# Mutating a minibinder against a ribonuclease P protein

The binder covered an exposed β-sheet face on the ribonuclease P protein component of *Thiohalorhabdus denitrificans*, a hydrophobic patch bordered by an open strand edge and many basic side chains. In this 76-residue design, helix 1 lay across the patch, strand 1 paired with the edge, and helix 3 reached the periphery.

Target: MSFGFPQAARIKKPREFQRVFKGGTKTVGRFFVVFALEHAEARPRLGLAVGRKVGNAVFRNRTKRIVRESFRHHQESLGGLDLVVVARGSAARGSPRQLTEDLAACWRRVAHDR

Starting binder: DEEEEKKARKESLIKLILAALFVLIEEGGSEDFEIDFESPNGTRTIYLSAEQLEDNIEEIYEILEEAIEKLEEEDD

In silico complex, binder last:
């Protein structure tokens, strides 16, 4: 049964929605969490979620750029997926190299979880 | 049926985004968020408040649906 919006009235809390969500995978890294869902179309879609507590606007934009560049470099292995990447609070304390390495590891795990 | 596939993909993407927002809430508590949607023509950013997530999930669903529909129009 798919989740249409009329059924959302039964889900009163965000946490309850997360518990009933099925059909995708969750990959947890040191600095990022990656949600992935397979579908028939070849072109992947990328969404990126950042809480404003992660850092100031400059830092958040730099983190987003790192994610976008990493995604572009790994696109061939991510075909057929919709992806949403969450920057964890720990990302504020990671170097660009550490963030890039964590993303690469996440992409490999997402690709293997097919 | 192409229309059914498009609708299903949109609903799936909305669900992924909601799952991601719940992670942020669990890790950081109540806060404001920004969500970037990537397309070949650029990036669309949506801003959501903690208040919307706590008591107005229907509004969030509508906001996400509209943003994704606009992205799909650009792909046509």
């Amino acid at each position: 049964m798919s989740f249409g919006f009329p059924q959302a009235a039964r889900i009163k809390k965000p946490r309850e929605f997360q518990r009933v969500f099925k059909g995708g995978t969750k990959t947890v890294g040191r600095f990022f969490v990656v949600f992935a869902l397979e579908h028939a179309e070849a072109r992947p879609r990328l969404g990126l979620a950042v809480g404003r507590k992660v850092g100031n606007a400059v830092f958040r934009n730099r983190t987003k750029r790192i994610v976008r560049e990493s995604f572009r470099h790994h696109q061939e292995s991510l075909g057929g997926l919709d992806l949403v990447v969450v920057a964890r609070g720990s990302a504020a304390r990671g170097s660009p190299r550490q963030l890039t390495e964590d993303l690469a590891a996440c992409w490999r795990r997402v690709a293997h979880d097919r | 049926d192409e229309e059914e596939e498009k609708k299903a993909r949109k609903e799936s993407l909305i669900k992924l985004i909601l799952a991601a927002l719940f992670v942020l809430i669990e890790e950081g508590g109540s806060e404001d968020f920004e969500i970037d949607f990537e397309s070949p023509n650029g990036t669309r950013t949506i801003y959501l408040s903690a208040e919307q997530l706590e008591d107005n999930i229907e509004e969030i669903y509508e906001i996400l649906e509209e943003a994704i529909e606009k992205l799909e129009e650009e792909d046509d």

All structures and effects on binding were computed by a predictive model, and none was measured. Each mutant was built on and compared with the incumbent, the best design so far, initially the starting binder.

## p.Leu16Arg

Leu16, in helix 1, nestled among target Phe21, Phe35, Ala36, Leu37, Asp82 and Val84. Arginine was predicted to be very harmful. It kept only target Phe35 and Val84, probably because a charged group suited this greasy hollow poorly.

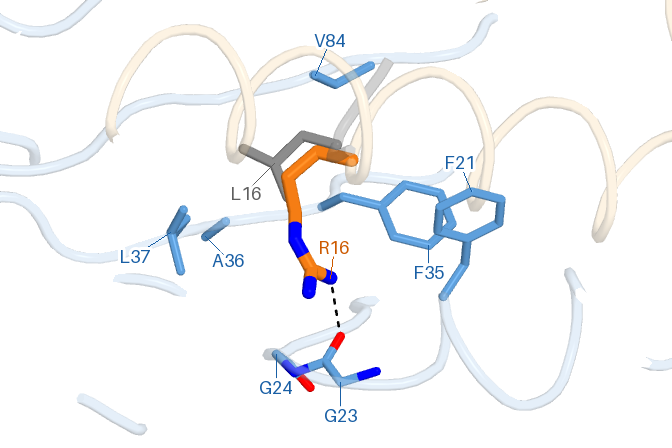
p.Leu16Arg, with the old side chain gray, the new one orange, and target residues including Phe21, Phe35 and Val84 blue. The close-ups each come from a single predicted structure, whose polar contacts are dashed; some don't hold up in repeat predictions, and the text doesn't count them.

## p.Asp36Trp

On strand 1, Asp36 paired with the backbone of target Leu48 and salt-bridged Lys64 and Arg68. The mutation was predicted to be harmless, and the incumbent stayed. Tryptophan preserved the pairing and lay against target Leu46, Lys64 and Arg68, perhaps trading charge attraction for packing.

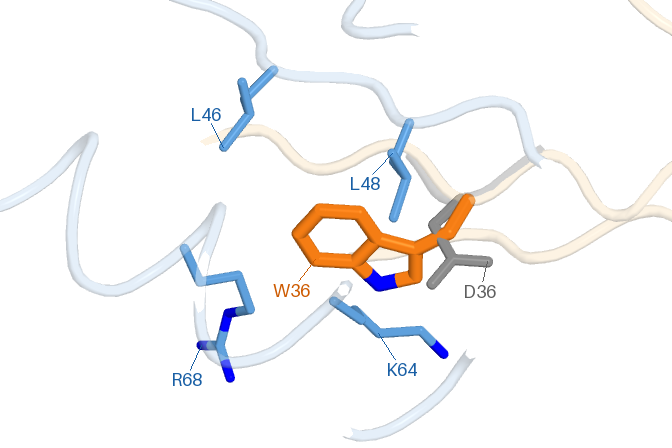
p.Asp36Trp beside target Leu46, Leu48, Lys64 and Arg68.

## p.Asp36Glu and p.Ile57Pro

Asp36 bridged target Lys64 and Arg68, while Ile57, in helix 3, had no stable partner. The pair came out neutral in the prediction and was not kept. Glu36 retained the backbone pairing but lost the Lys64 salt bridge, and Pro57 reached target Phe5.

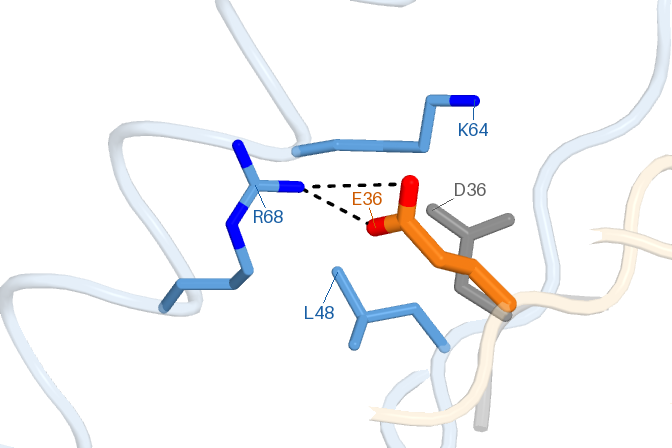
p.Asp36Glu with target Leu48, Lys64 and Arg68.

## p.Glu58Ile and p.Tyr61Phe

In helix 3, Glu58 made no lasting contact and Tyr61 rested on target Phe5. This mutant was predicted to be harmful. Neither new residue engaged the target; losing the Phe5 contact may have mattered, though neither mutation was tested alone.

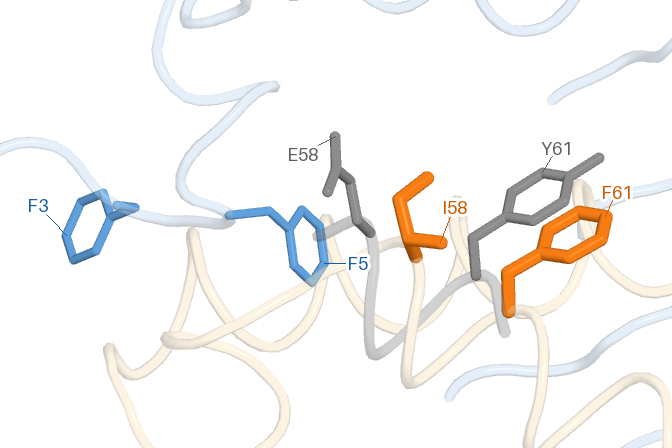
p.Glu58Ile and p.Tyr61Phe near target Phe3 and Phe5.

## p.Glu34Ser and p.Asp36Tyr

Both strand acids paired with the target's edge, Glu34 also bridging target Arg60 and Lys64, and Asp36 bridging Lys64 and Arg68. Replacing both was predicted to be severely harmful. The binder could no longer be placed reliably, possibly because too little acid remained opposite this basic surface.

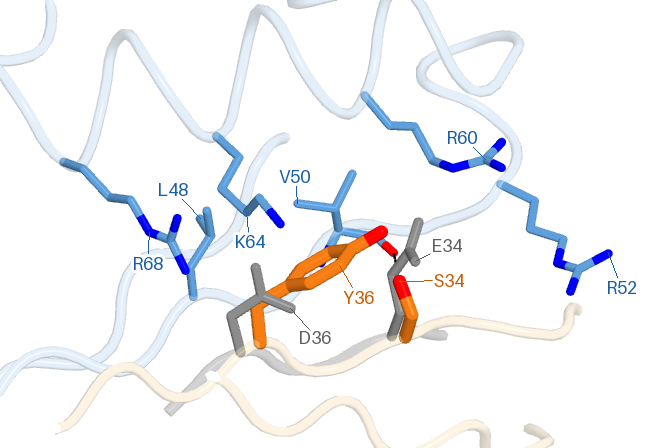
p.Glu34Ser and p.Asp36Tyr with target Arg60, Lys64 and Arg68.

## p.Glu27Tyr and p.Phe37Glu

Glu27, late in helix 1, salt-bridged target Arg88, while Phe37, on the strand, grazed target Leu46. The predicted harm was large, and no trustworthy binding mode emerged. Phe37 may have supported the binder's own core, but either mutation could have been responsible.

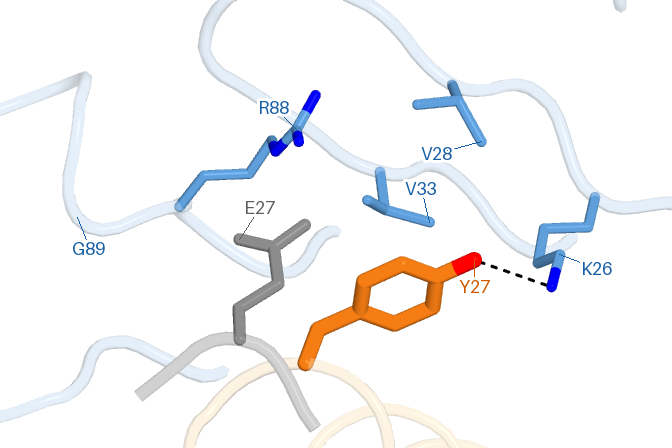
p.Glu27Tyr near target Lys26, Arg88 and Gly89.

## p.Leu16Phe and p.Phe33Ile

Leu16 filled the hydrophobic hollow, and Phe33, on the strand, touched target Gly51. Together the mutations were predicted to be harmful. Phe16 met target Asp82, Leu83 and Val84 but left Phe21 and Phe35, Ile33 made only glancing contact, and binder Arg9 lost target His39, suggesting a poorer overall fit.

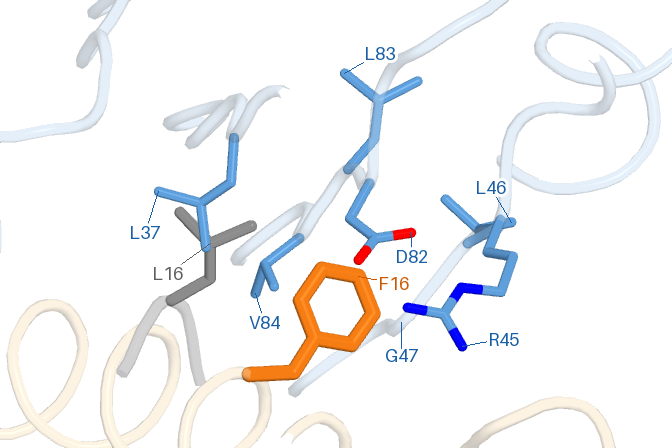
p.Leu16Phe beside target Asp82, Leu83 and Val84.

## p.Leu53Ala

Leu53, in helix 2, had no persistent contact with the target. Trimming it was predicted to be harmful. Alanine had none either, so the interface offered no clear explanation; the binder's internal packing may have suffered.

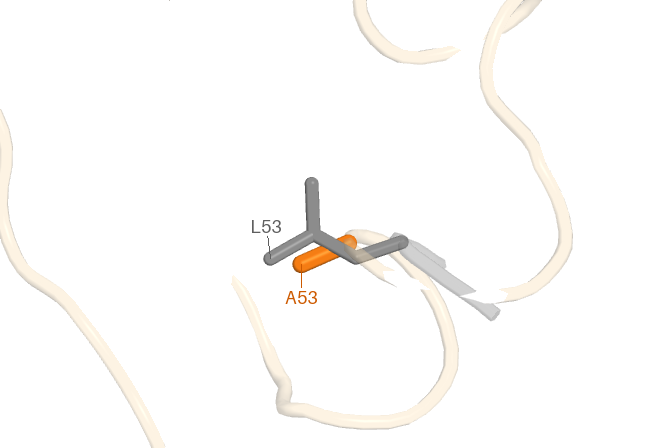
p.Leu53Ala, with no target residue near enough to draw.

## p.Asp36Glu

Asp36, the partner of target Leu48, Lys64 and Arg68, was now lengthened on its own. The change was predicted to be harmful. Glu36 kept those partners, although binder Glu34 and Glu38 lost some packing, hinting at a disturbed strand. By comparison, p.Ile57Pro may have offset this cost in the earlier double mutant.

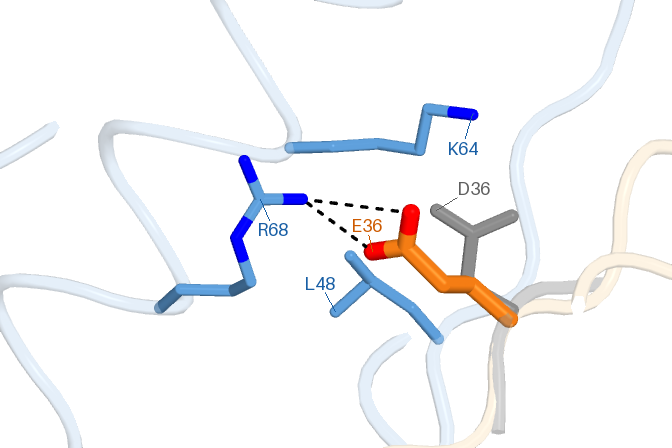
p.Asp36Glu facing target Leu48, Lys64 and Arg68.

## p.Glu58Tyr

Glu58 sat in helix 3 without a regular target partner. Tyrosine there was predicted to be harmful. It found no partner either, and binder Leu24, Glu27 and Glu34 lost some packing, for no evident local reason.

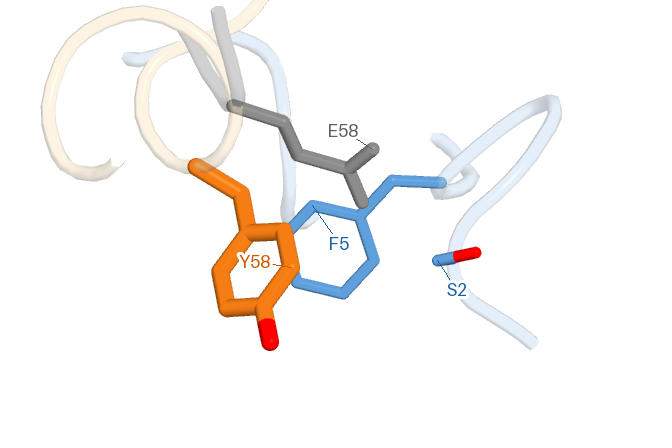
p.Glu58Tyr near target Ser2 and Phe5.

## p.Asp32Glu and p.Glu38Trp

At opposite ends of the strand, Asp32 paired with target Arg52, while Glu38 paired with target Leu46 and salt-bridged Arg68. Predicted to be harmless, the mutant did not displace the incumbent. Both backbone pairings survived. Glu32 gained a salt bridge to target Arg52 and Trp38 added packing against Leu48, perhaps balancing the lost Arg68 bridge.

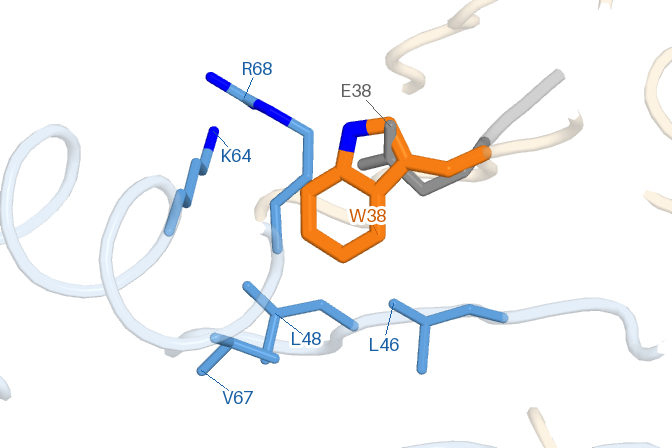
p.Glu38Trp beside target Leu46, Leu48 and Arg68.

## p.Phe22Tyr and p.Leu24Phe

In helix 1, Phe22 lay against target Pro14 and Phe17, and Leu24 against target Ala49 and Val86. Enlarging both was predicted to be harmful. The binder shifted: Tyr22 exchanged target Pro14 for Phe35, Phe24 lost steady contact, and Glu38 unpaired from target Leu46. The added bulk probably did not fit.

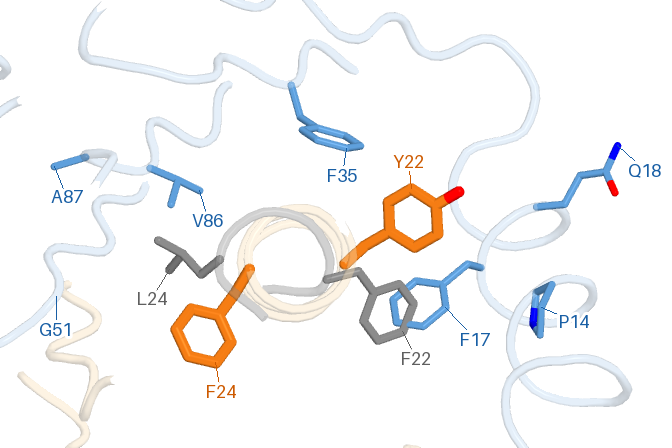
p.Phe22Tyr and p.Leu24Phe with target Pro14, Phe17, Phe35 and Val86.

## p.Ala19Ser

Ala19, midway along helix 1, touched target Phe35. Serine made no appreciable predicted difference and was not retained. It kept that contact, presumably being small enough for the same space.

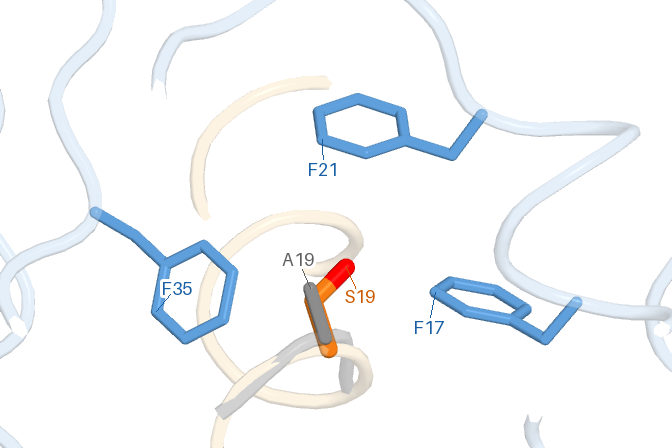
p.Ala19Ser among target Phe17, Phe21 and Phe35.

## p.Phe33Met and p.Glu34Tyr

Phe33 touched target Gly51, while Glu34 paired with target Val50 and bridged Arg60 and Lys64. The combination was predicted to be harmful. Met33 disengaged, and Tyr34 only skimmed the edge. Losing both pairing and salt bridges at position 34 was a plausible cause, though not an isolated one.

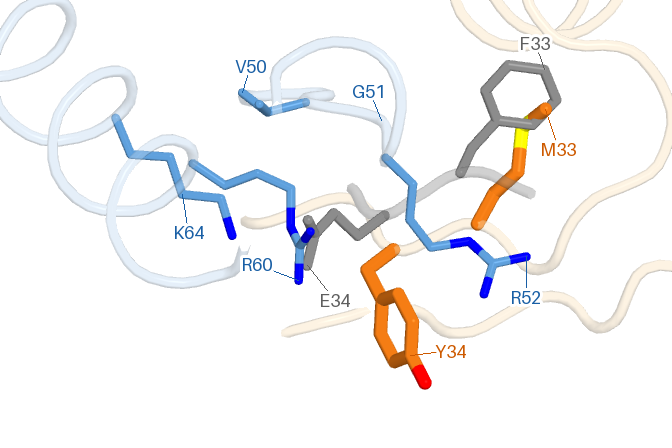
p.Phe33Met and p.Glu34Tyr near target Val50, Gly51, Arg60 and Lys64.

## p.Leu13Phe

Leu13, in helix 1, leaned on target Arg45 and Asp82. Phenylalanine was predicted to be helpful, and this mutant became the incumbent. The ring kept both contacts and reached target Val84, apparently covering more of the sheet, although binder Glu31 lost its hydrogen bonds to the target backbone.

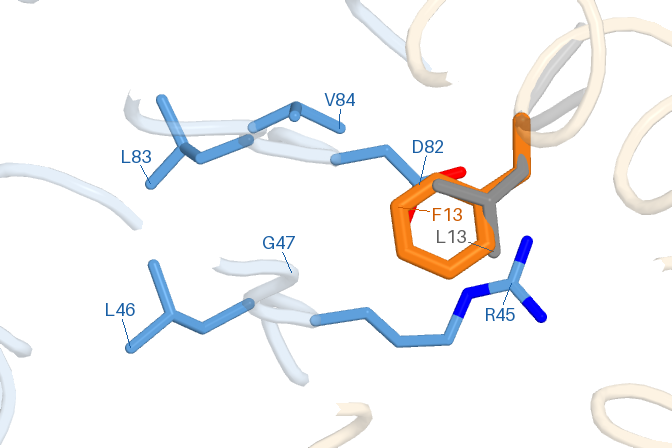
p.Leu13Phe beside target Arg45, Asp82 and Val84.

## p.Leu16Phe and p.Glu38Ile

With Phe13 in place, Leu16 still occupied its hollow and Glu38 still bridged target Arg68. These mutations were predicted to be harmful. Phe16 added target Leu83 and Ile38 added target Leu48, but the salt bridge vanished and binder Arg9 lost hydrogen bonds to target His39 and Arg43. Extra packing seemingly failed to repay the polar losses.

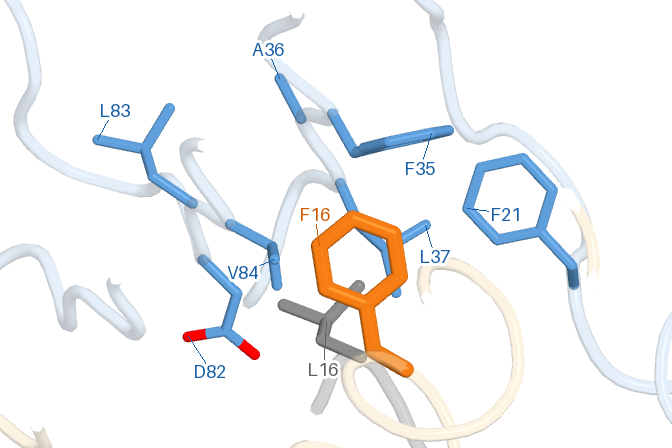
p.Leu16Phe among target Phe21, Phe35, Leu37, Leu83 and Val84.

## p.Gly28Glu and p.Ile57Pro

In the incumbent, Gly28, at the end of helix 1, had no stable partner, and Ile57 touched target Ala9. The pair was predicted to be helpful and was carried forward. Glu28 salt-bridged target Arg88 and hydrogen-bonded to the Gly89 backbone, while binder Glu27 switched from Arg88 to target Lys26. Pro57 settled against target Phe5. Both mutations may have contributed, but neither was tried alone.

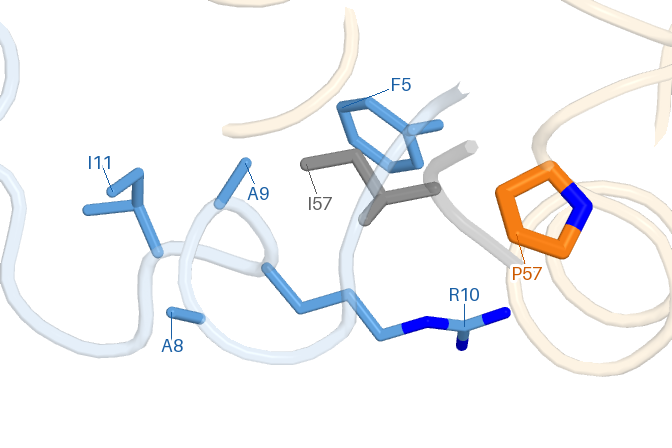
p.Ile57Pro near target Phe5, Ala9 and Ile11.

## The final design and what the target favors

The best design carried p.Leu13Phe, p.Gly28Glu and p.Ile57Pro. Together they were predicted to be very helpful relative to the start, and the interface was modelled with confidence.

Final binder: DEEEEKKARKESFIKLILAALFVLIEEEGSEDFEIDFESPNGTRTIYLSAEQLEDNPEEIYEILEEAIEKLEEEDD

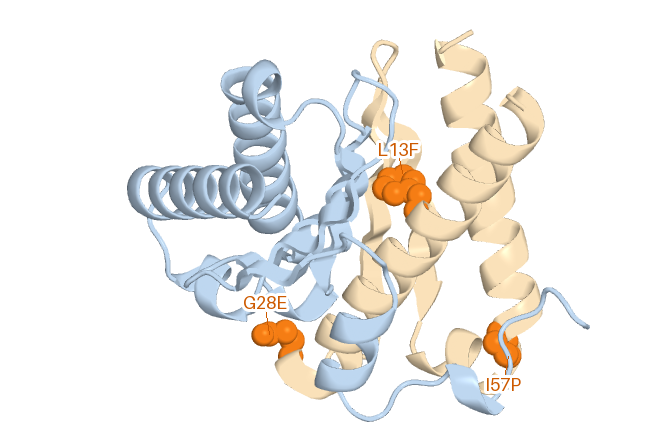
The final complex, with the target pale blue, the binder pale orange, and the mutated side chains as orange spheres.

The predictions favored a closely fitted hydrophobic face on helix 1: an aromatic ring at 13 reaching target Val84, leucine at 16, small residues at 19 and 20 against target Phe35, and Phe22 and Leu24 left intact. Charged residues flanked it, with binder Arg9 meeting target Glu41 and Asp82, and glutamates at 27 and 28 meeting target Lys26 and Arg88. In helix 3, proline at 57 accompanied the gain.

Along the strand, they favored backbone pairing through binder positions 32, 34, 36 and 38, with acids facing target Arg60, Lys64 and Arg68. Mutants with tryptophan at 36 or 38 kept the pairing and were tolerated, whereas both double mutants lacking Glu34 fared poorly.

The predictions argued against arginine at 16, glutamate at 36 on its own and, less certainly, larger rings at 16, 22 or 24. They also disfavored trimming Leu53 or putting a bulky hydrophobic residue at 58, even though neither position steadily touched the target in those mutants.